The target is a TlpA disulfide reductase family protein from Achromobacter.

Target sequence: NPPPPPLVLPDLSGREQKLAAWRGNVVIVSFWATWCDPCRDEIPLMSAMAKRHREEGLRLVAVNVGEALGKITTFLAKWPVAGTVLHDRNSTVSKKWDAVGLPANYLVDRGGSIRHWHLGALDWKAANVTSVVTRMLRA

Starting nanobody, numbered sequentially along the chain: QVQLVESGGGLVQAGGSLRLSCAASGITFDDLSMAWYRQDPGKQRALVARISLTGWAMYDDSVKGRFTISRDNAKNTVHLQMNSLKPEDTAVYYCNAVTWLKGNQYWGQGTQVTVSS

Here is the predicted structure of the unmutated complex.
């Protein structure tokens, strides 16, 4: 299958970040916005999972869809993300990744391939979700 | 009023090919994520292939390498090229559209694909 579309976006400091730089890690790529209540509810769960498996190579990349920087930073002061937050101001990357409804979550393996994706809310504590993540970490 | 109209289904022998088409009207096609789903009797519709607004495609594992989804934004159509067809590909195939971020879904009426041995 073809690789995922390129993900090259600034972080909140304005520095360019590339998904390709996370090769060797399993990456949760999560598209979110401050107006998305299910996104807000998932952030602490995804953050907890990323912290739990950090030494095994799990990383969280949270992509904000189409919002102004001030809105993002105000939101994150209250609901921090344990990972890298990227800014898709014009929604260009979100559209290429087919993140048509938020939250949109993608599990990217160590080689950079999308192995699993889900449009809509996930229960990050559920056994079926945790087992997929642990399998990808041990592959 | 949004309409999705499928065509191109039919009866074909195993190993053969079909090309499904879906014409969209009543909506800005460039803003749509387009997909093909299949439905087996008694089961829920299952994703076969999806194509983003900009042309990036995702496939169910069972059809990778045999099916190709494509879109023609100038003609407001999406296509599914189905090669190397197997009897297990027999199903009703539905065109699906989802609007960017609003998440409204639209469905066609479906087209029957039958693959005989």
């Amino acid at each position: 299958n073809p690789p995922p579309p390129p993900l090259v976006l600034p972080d909140l400091s304005g520095r360019e970040q590339k998904l390709a730089a996370w090769r060797g890690n399993v990456v949760i790529v999560s598209f979110w916005a401050t107006w998305c209540d299910p996104c807000r509810d998932e952030i602490p769960l995804m953050s907890a999972m990323a912290k739990r498996h950090r030494e095994e190579g799990l990383r969280l990349v949270a992509v904000n869809v189409g919002e102004a920087l001030g809105k993002i930073t105000t939101f994150l002061a209250k609901w921090p993300v344990a990972g890298t937050v990227l800014h898709d101001r014009n929604s260009t990357v979100s559209k290429k990744w087919d993140a048509v409804g938020l939250p949109a979550n993608y599990l990217v393996d160590r080689g950079g391939s999308i192995r699993h994706w889900h449009l809509g809310a996930l229960d990050w504590k559920a056994a079926n979700v945790t087992s997929v993540v642990t399998r990808m970490l041990r592959a | 009023q949004v309409q999705l109209v499928e065509s191109g289904g039919g009866l074909v022998q195993a190993g053969g090919s079909l090309r499904l088409s879906c014409a969209a009207s009543g909506i800005t096609f460039d803003d749509l994520s387009m997909a093909w789903y299949r439905q087996d009797p008694g089961k829920q519709r299952a994703l076969v292939a999806r194509i983003s607004l900009t042309g990036w495609a995702m496939y169910d594992d069972s059809v990778k390498g045999r099916f190709t989804i494509s879109r023609d934004n100038a003609k407001n159509t999406v296509h599914l090229q189905m090669n190397s067809l197997k009897p297990e590909d027999t199903a009703v195939y539905y065109c699906n559209a989802v609007t960017w971020l609003k998440g409204n879904q639209y469905w066609g009426q479906g087209t029957q694909v039958t693959v005989s041995s």

All structures and outcomes here are computed rather than measured, and come from assessing the interface in predicted complexes.

The first variant makes two changes in the binder's CDR2, S52D and T54M. Ser52 rests against target Asp98, and Thr54 only grazes target Lys95 and Lys96. It ranks far worse than the starting design and cannot be placed reliably on the target. A carboxylate at 52 probably repels Asp98, though the longer methionine may contribute.

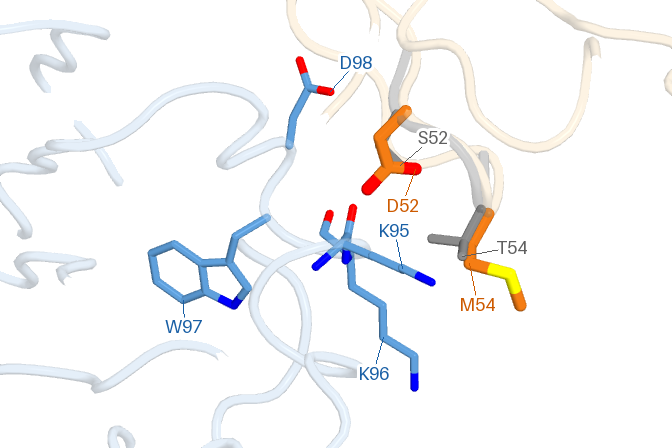
S52D and T54M laid onto the earlier design's pose near target Lys95 to Asp98, with old side chains gray, new ones orange and target residues blue. Here and below, any dashes link polar atoms that lie close in one sampled model; the discussion ignores those that don't recur across predictions.

T54I replaces the same lightly engaged threonine, and V98F replaces a CDR3 valine that lies against target Val100. Predicted affinity is far lower, and the binding pose becomes uncertain. A phenyl ring may not fit where the two valines meet, but its effect cannot be separated from that of Ile54.

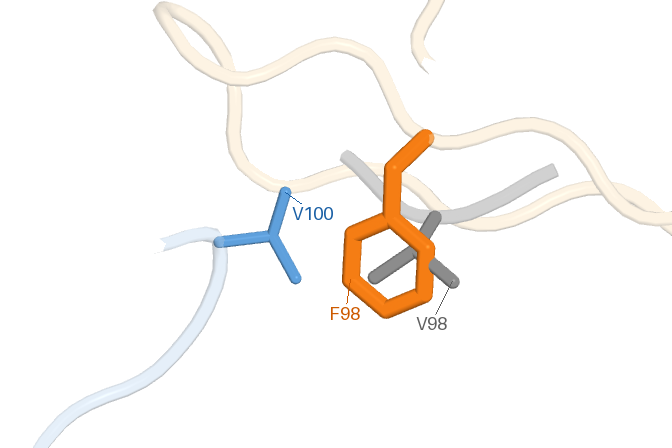
V98F beside target Val100.

M58Y and Y59S alter neighbors in CDR2, where Met58 leans on target Trp117 and Tyr59 brushes target Asn1. This variant ranks worse, with no dependable pose. A rigid ring may suit the space beside Trp117 less well than a flexible chain, or Tyr59 may help support the binder's own fold.

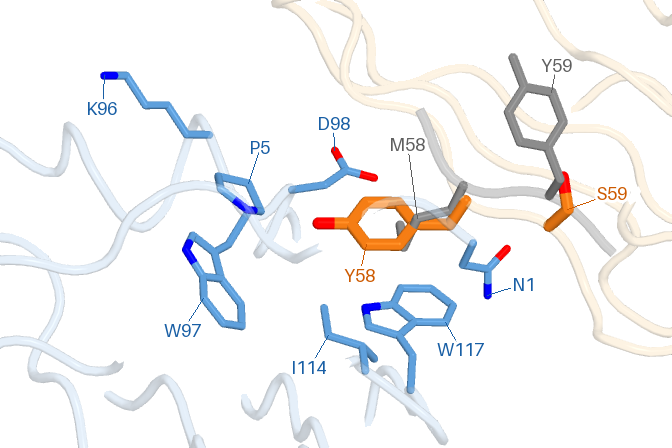
M58Y and Y59S with target residues including Asn1, Asp98 and Trp117.

R50Q and L53P also fall in CDR2. Arg50 forms a salt bridge with target Asp98, while Leu53 sits at the edge of contact with target Lys95, Asp98 and Val100. The pair ranks far worse, and the prediction settles on no clear complex. Glutamine cannot balance the aspartate's charge, and proline may distort the loop.

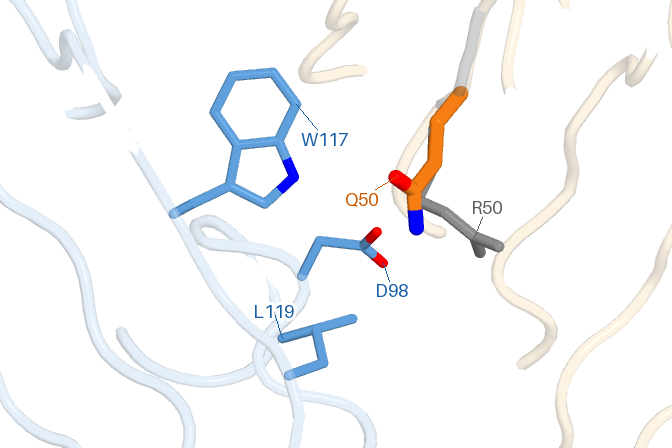
R50Q laid onto the earlier design's pose near target Asp98, Trp117 and Leu119.

S52Q lengthens the serine beside target Asp98. It comes with L101Y in CDR3, where Leu101 touches target Leu102 and makes a backbone-to-backbone hydrogen bond with target Val100. Predicted affinity falls sharply and the placement is unreliable. Both replacements tried at 52 are larger than serine, so space there may be tight, although tyrosine could also disturb the backbone pairing.

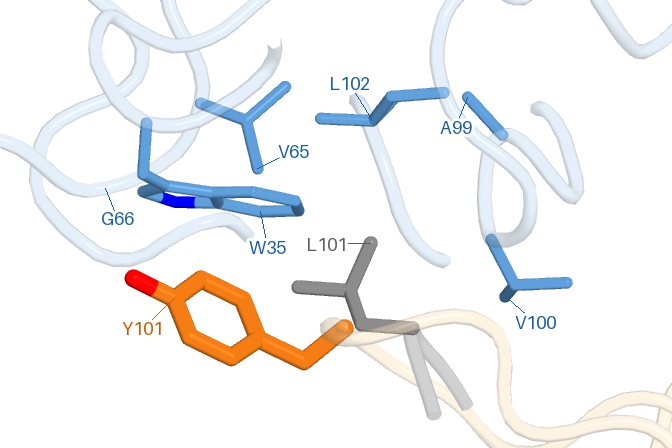
L101Y among target residues including Trp35, Val100 and Leu102.

R50G removes the side chain that pairs with target Asp98, and Y59M replaces the tyrosine near target Asn1. The result ranks far worse, again without a trustworthy pose. Glycine probably leaves both a gap and an unpartnered negative charge. The starting design remains the best design so far.

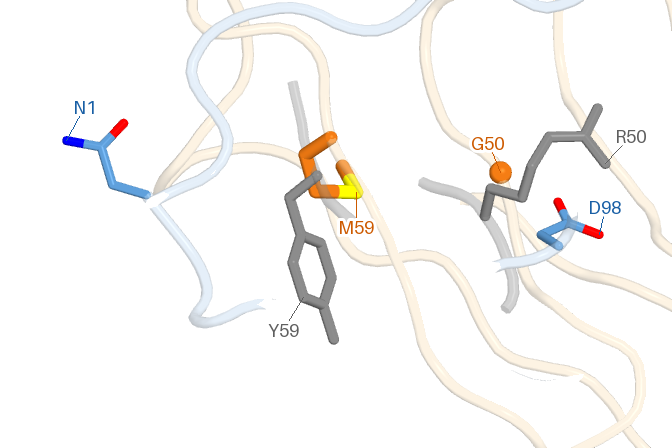
R50G and Y59M with target Asn1 and Asp98.

L53Y enlarges the loosely engaged CDR2 leucine, and W100F shrinks a CDR3 tryptophan that covers target Ser94, Lys95, Ala99 and Val100. This variant ranks far better and becomes the best design so far. Tyr53 lies against target Lys95 and Lys96. Phe100 keeps the tryptophan's partners and also reaches target Val65 and Ser91, while binder Asp31 gains a salt bridge with Lys95.

Aromatic faces suit the long aliphatic stems of lysines, and the smaller ring at 100 may seat more snugly beside the target's helix. Either change, or both, could account for the gain.

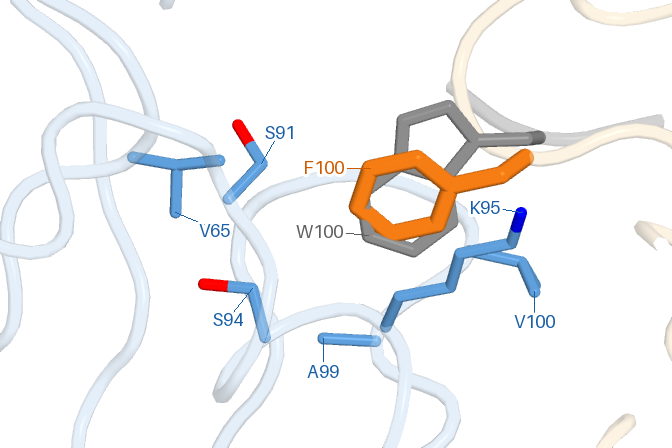
W100F with target Val65, Ser91, Ser94, Lys95, Ala99 and Val100.

With Tyr53 and Phe100 in place, D31R reverses the charge of the CDR1 residue paired with target Lys95, and T54S trims the threonine that skims target Lys96. Predicted affinity is much lower, and the pose is in doubt. The likelier cause is Arg31, which would turn an attraction to the lysine into repulsion.

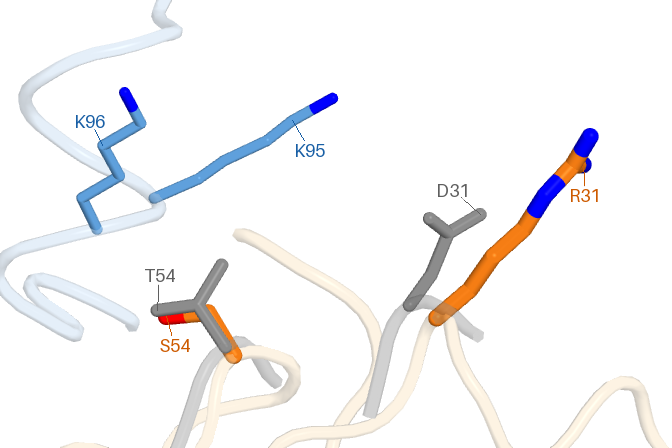
D31R and T54S near target Lys95 and Lys96.

R50N shortens and neutralizes the arginine bridging to target Asp98, while Y53L returns the tyrosine on target Lys95 and Lys96 to leucine. Against the best design so far, this ranks far worse, and no convincing complex emerges. Losing both the ion pair and the ring plausibly weakens the hold on this whole stretch of the target.

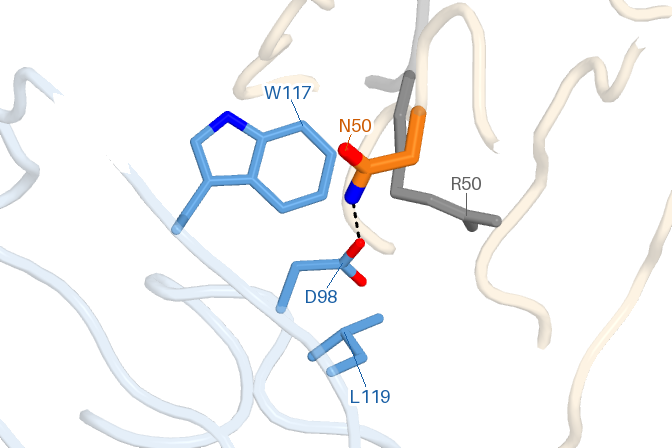
R50N near target Asp98, Trp117 and Leu119.

T28N changes a CDR1 residue with no steady target contact, and M58R replaces the methionine on target Trp117. Predicted affinity is higher, and both changes are carried forward. Asn28 remains out of steady contact, whereas Arg58 keeps the contact with Trp117 and adds a salt bridge to target Asp98. Arginine can lie along an aromatic ring while pairing with a carboxylate, which makes it the more likely source of the gain.

The surrounding contacts shift too. Binder Arg50 now rests on target Leu119 instead of bridging to Asp98, and binder Ser33 touches target Val100. Binder Trp56 loses its hydrogen bond to the backbone of target Pro3, and binder Leu101 loses its contacts with target Val100 and Leu102.

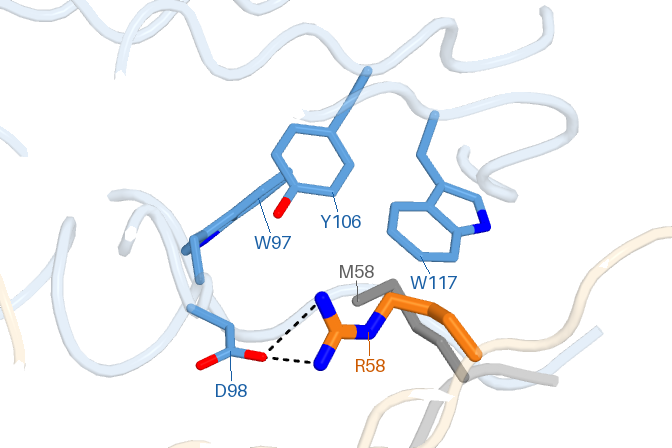
M58R with target Trp97, Asp98, Tyr106 and Trp117.

S33D alters the CDR1 serine that hydrogen-bonds to target Asp98 and touches Val100, and Y53H alters the ring against target Lys95. The variant ranks far worse, leaving its position on the target unresolved. Asp33 would put like charges side by side, and histidine offers the lysine a smaller, more polar surface.

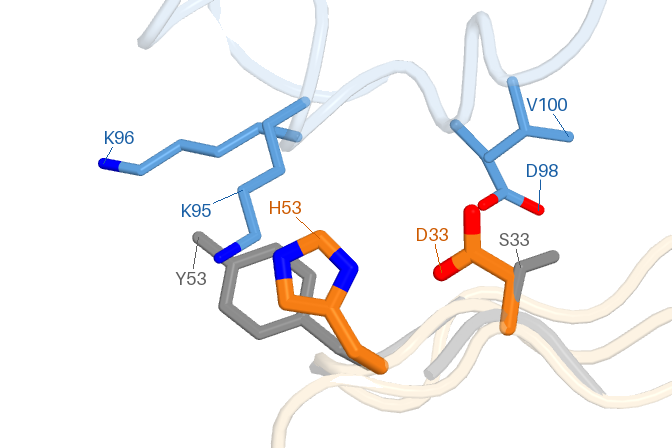
S33D and Y53H laid onto the earlier design's pose near target Lys95, Lys96, Asp98 and Val100.

R50H replaces the arginine now resting on target Leu119, and Y53L takes the ring away from target Lys95. A large drop in predicted affinity follows, with no reliable pose. Arginine's reach may matter even without its salt bridge, but the loss of Tyr53 could also explain the result.

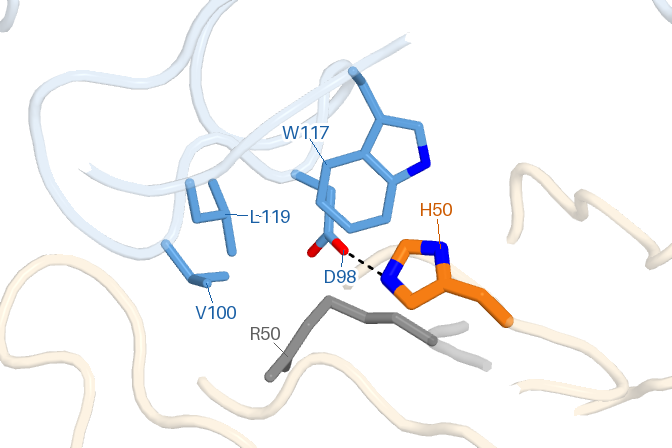
R50H near target Asp98, Val100, Trp117 and Leu119.

S33V removes the hydroxyl that bonds to target Asp98. Alongside it, F100I replaces the ring that spans target Ser91, Ser94, Lys95, Ala99 and Val100. Together they rank far worse, and the complex is poorly defined. Valine has no side-chain hydrogen bond to offer, and branched isoleucine probably covers this patch less well than a flat ring.

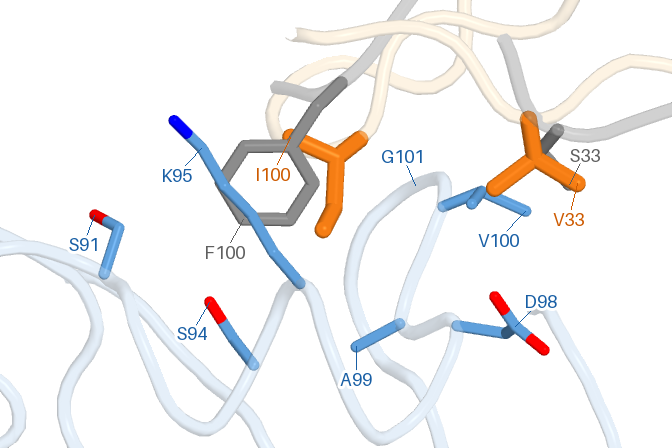
F100I and S33V with target residues including Ser94, Lys95, Asp98 and Val100.

D31Y replaces the aspartate paired with target Lys95, and K102H changes a CDR3 lysine that has no lasting contact. Predicted affinity is far lower, and the binder has no assured placement. As with arginine at 31, the negative charge is gone, which suggests that the salt bridge is worth keeping.

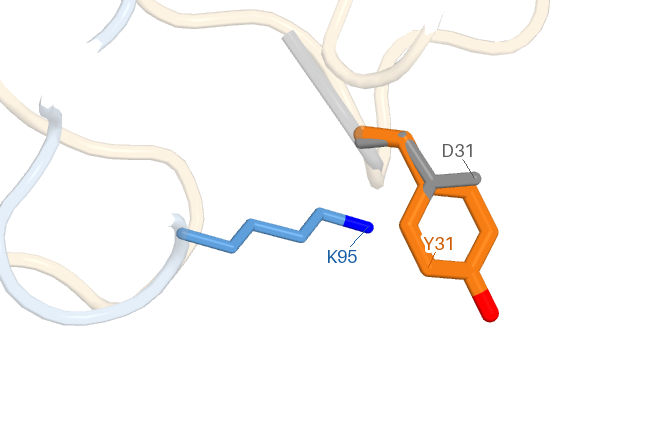
D31Y laid onto the earlier design's pose beside target Lys95.

S33R puts a long, positive side chain in place of the serine next to target Asp98 and Val100, and K102V changes the same unengaged lysine. This too ranks far worse, without a credible pose. Arginine complements the aspartate in charge but probably lacks room, with binder Arg50 and Arg58 already nearby. An indirect role for binder Lys102 cannot be excluded.

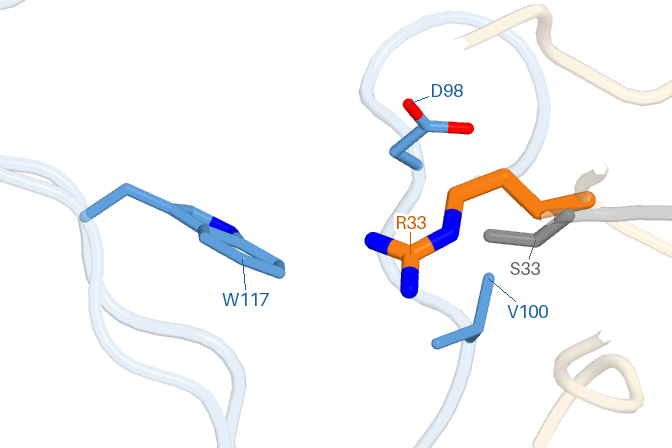
S33R near target Asp98, Val100 and Trp117.

T99I and Q105E change CDR3 residues, neither of which touches the target steadily. The variant ranks better and takes over as the best design so far. Ile99 makes only glancing contact with target Val100, and Glu105 has no steady partner. Binder Leu101 regains its backbone hydrogen bond with Val100 and its contact with target Leu102, while binder Ser33 loses touch with Val100.

The new side chains' own contacts explain little. They may instead help CDR3 adopt a shape that pairs with the target's backbone.

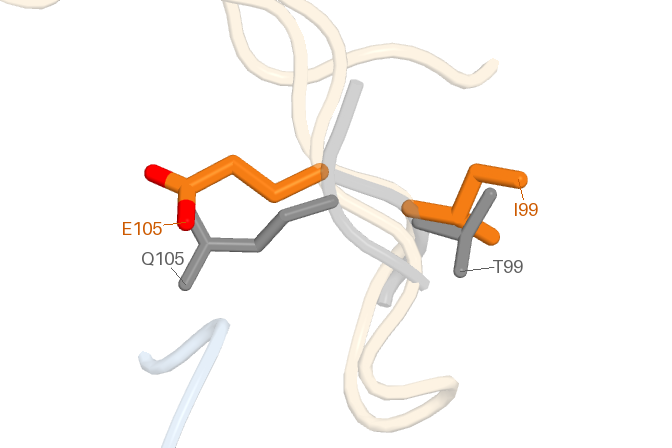
T99I and Q105E, with no target residue close enough to be drawn.

Y53L and F100R remove the rings on either side of target Lys95. Tyr53 also touches target Lys96, and Phe100 covers target Ser91, Ser94, Ala99 and Val100. Predicted affinity is much lower. Leu53 merely grazes target Asp98, while Arg100 hydrogen-bonds to Ser94 and retains only Lys95 and Val100 among its other partners.

Binder Lys64 picks up target Asn1, but binder Asp31 loses its salt bridge and binder Arg50 leaves target Leu119. The new hydrogen bond seems a poor trade for aromatic packing, especially with a positive charge brought next to Lys95.

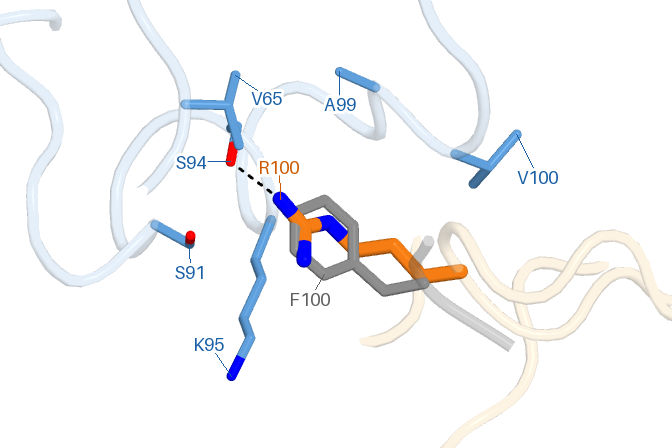
F100R with target Val65, Ser91, Ser94, Lys95, Ala99 and Val100.

W56V shrinks a CDR2 tryptophan that lies among target Pro2, Pro4, Pro5, Trp97, Asp98, Tyr106 and Ile114 and again hydrogen-bonds to the backbone of Pro3. I99F enlarges the isoleucine that brushes target Val100. The combination ranks far worse. Val56 makes no steady contact, and Phe99 still only brushes Val100.

Binder Leu101 gains packing against Val100, but the binder's Asp31 loses its salt bridge, its Tyr53 leaves target Lys96, and its Arg58 fits less closely against Asp98. Valine probably leaves the proline-lined pocket unfilled, loosening the surrounding interface.

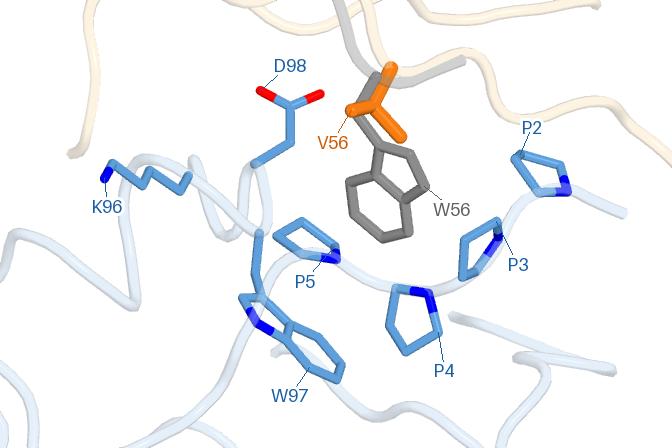
W56V with target Pro2 to Pro5, Lys96, Trp97 and Asp98.

The best design overall carries T28N, L53Y, M58R, T99I, W100F and Q105E. It ranks far better than the start, and its interface is predicted with confidence.

Final sequence: QVQLVESGGGLVQAGGSLRLSCAASGINFDDLSMAWYRQDPGKQRALVARISYTGWARYDDSVKGRFTISRDNAKNTVHLQMNSLKPEDTAVYYCNAVIFLKGNEYWGQGTQVTVSS

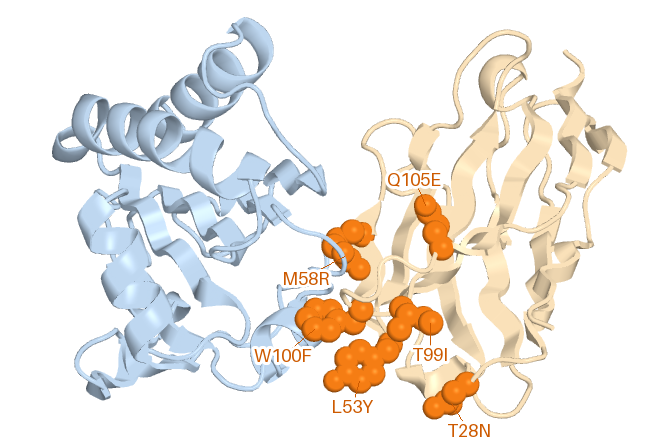
The whole final complex, with the target pale blue, the binder pale orange and side chains that differ from the start shown as orange spheres.

The predictions favor a binder that surrounds the target's Ser94 to Leu102 stretch and fills the nearby pocket between the N-terminal prolines and Trp97. That pocket suits a large aromatic with a hydrogen-bond donor, as binder Trp56 provides. Target Lys95 is best met by tyrosine at binder position 53, phenylalanine at 100 and an acidic residue at 31. Target Asp98 favors small serines at 33 and 52 and an arginine at 58, which shares target Trp117 with framework Leu47. Arginine is also preferred at 50, reaching target Leu119. In the binder's CDR3, Val98 and Leu101 provide modest hydrophobic side chains against target Val100 and Leu102, with the backbone of 101 hydrogen-bonded to the target.

Since the changes came in pairs, these preferences are inferences. The predictions argue against negative charge beside target Asp98, positive charge beside target Lys95, extra bulk at binder positions 33 and 52, and loss of the aromatic rings at 53, 56 and 100.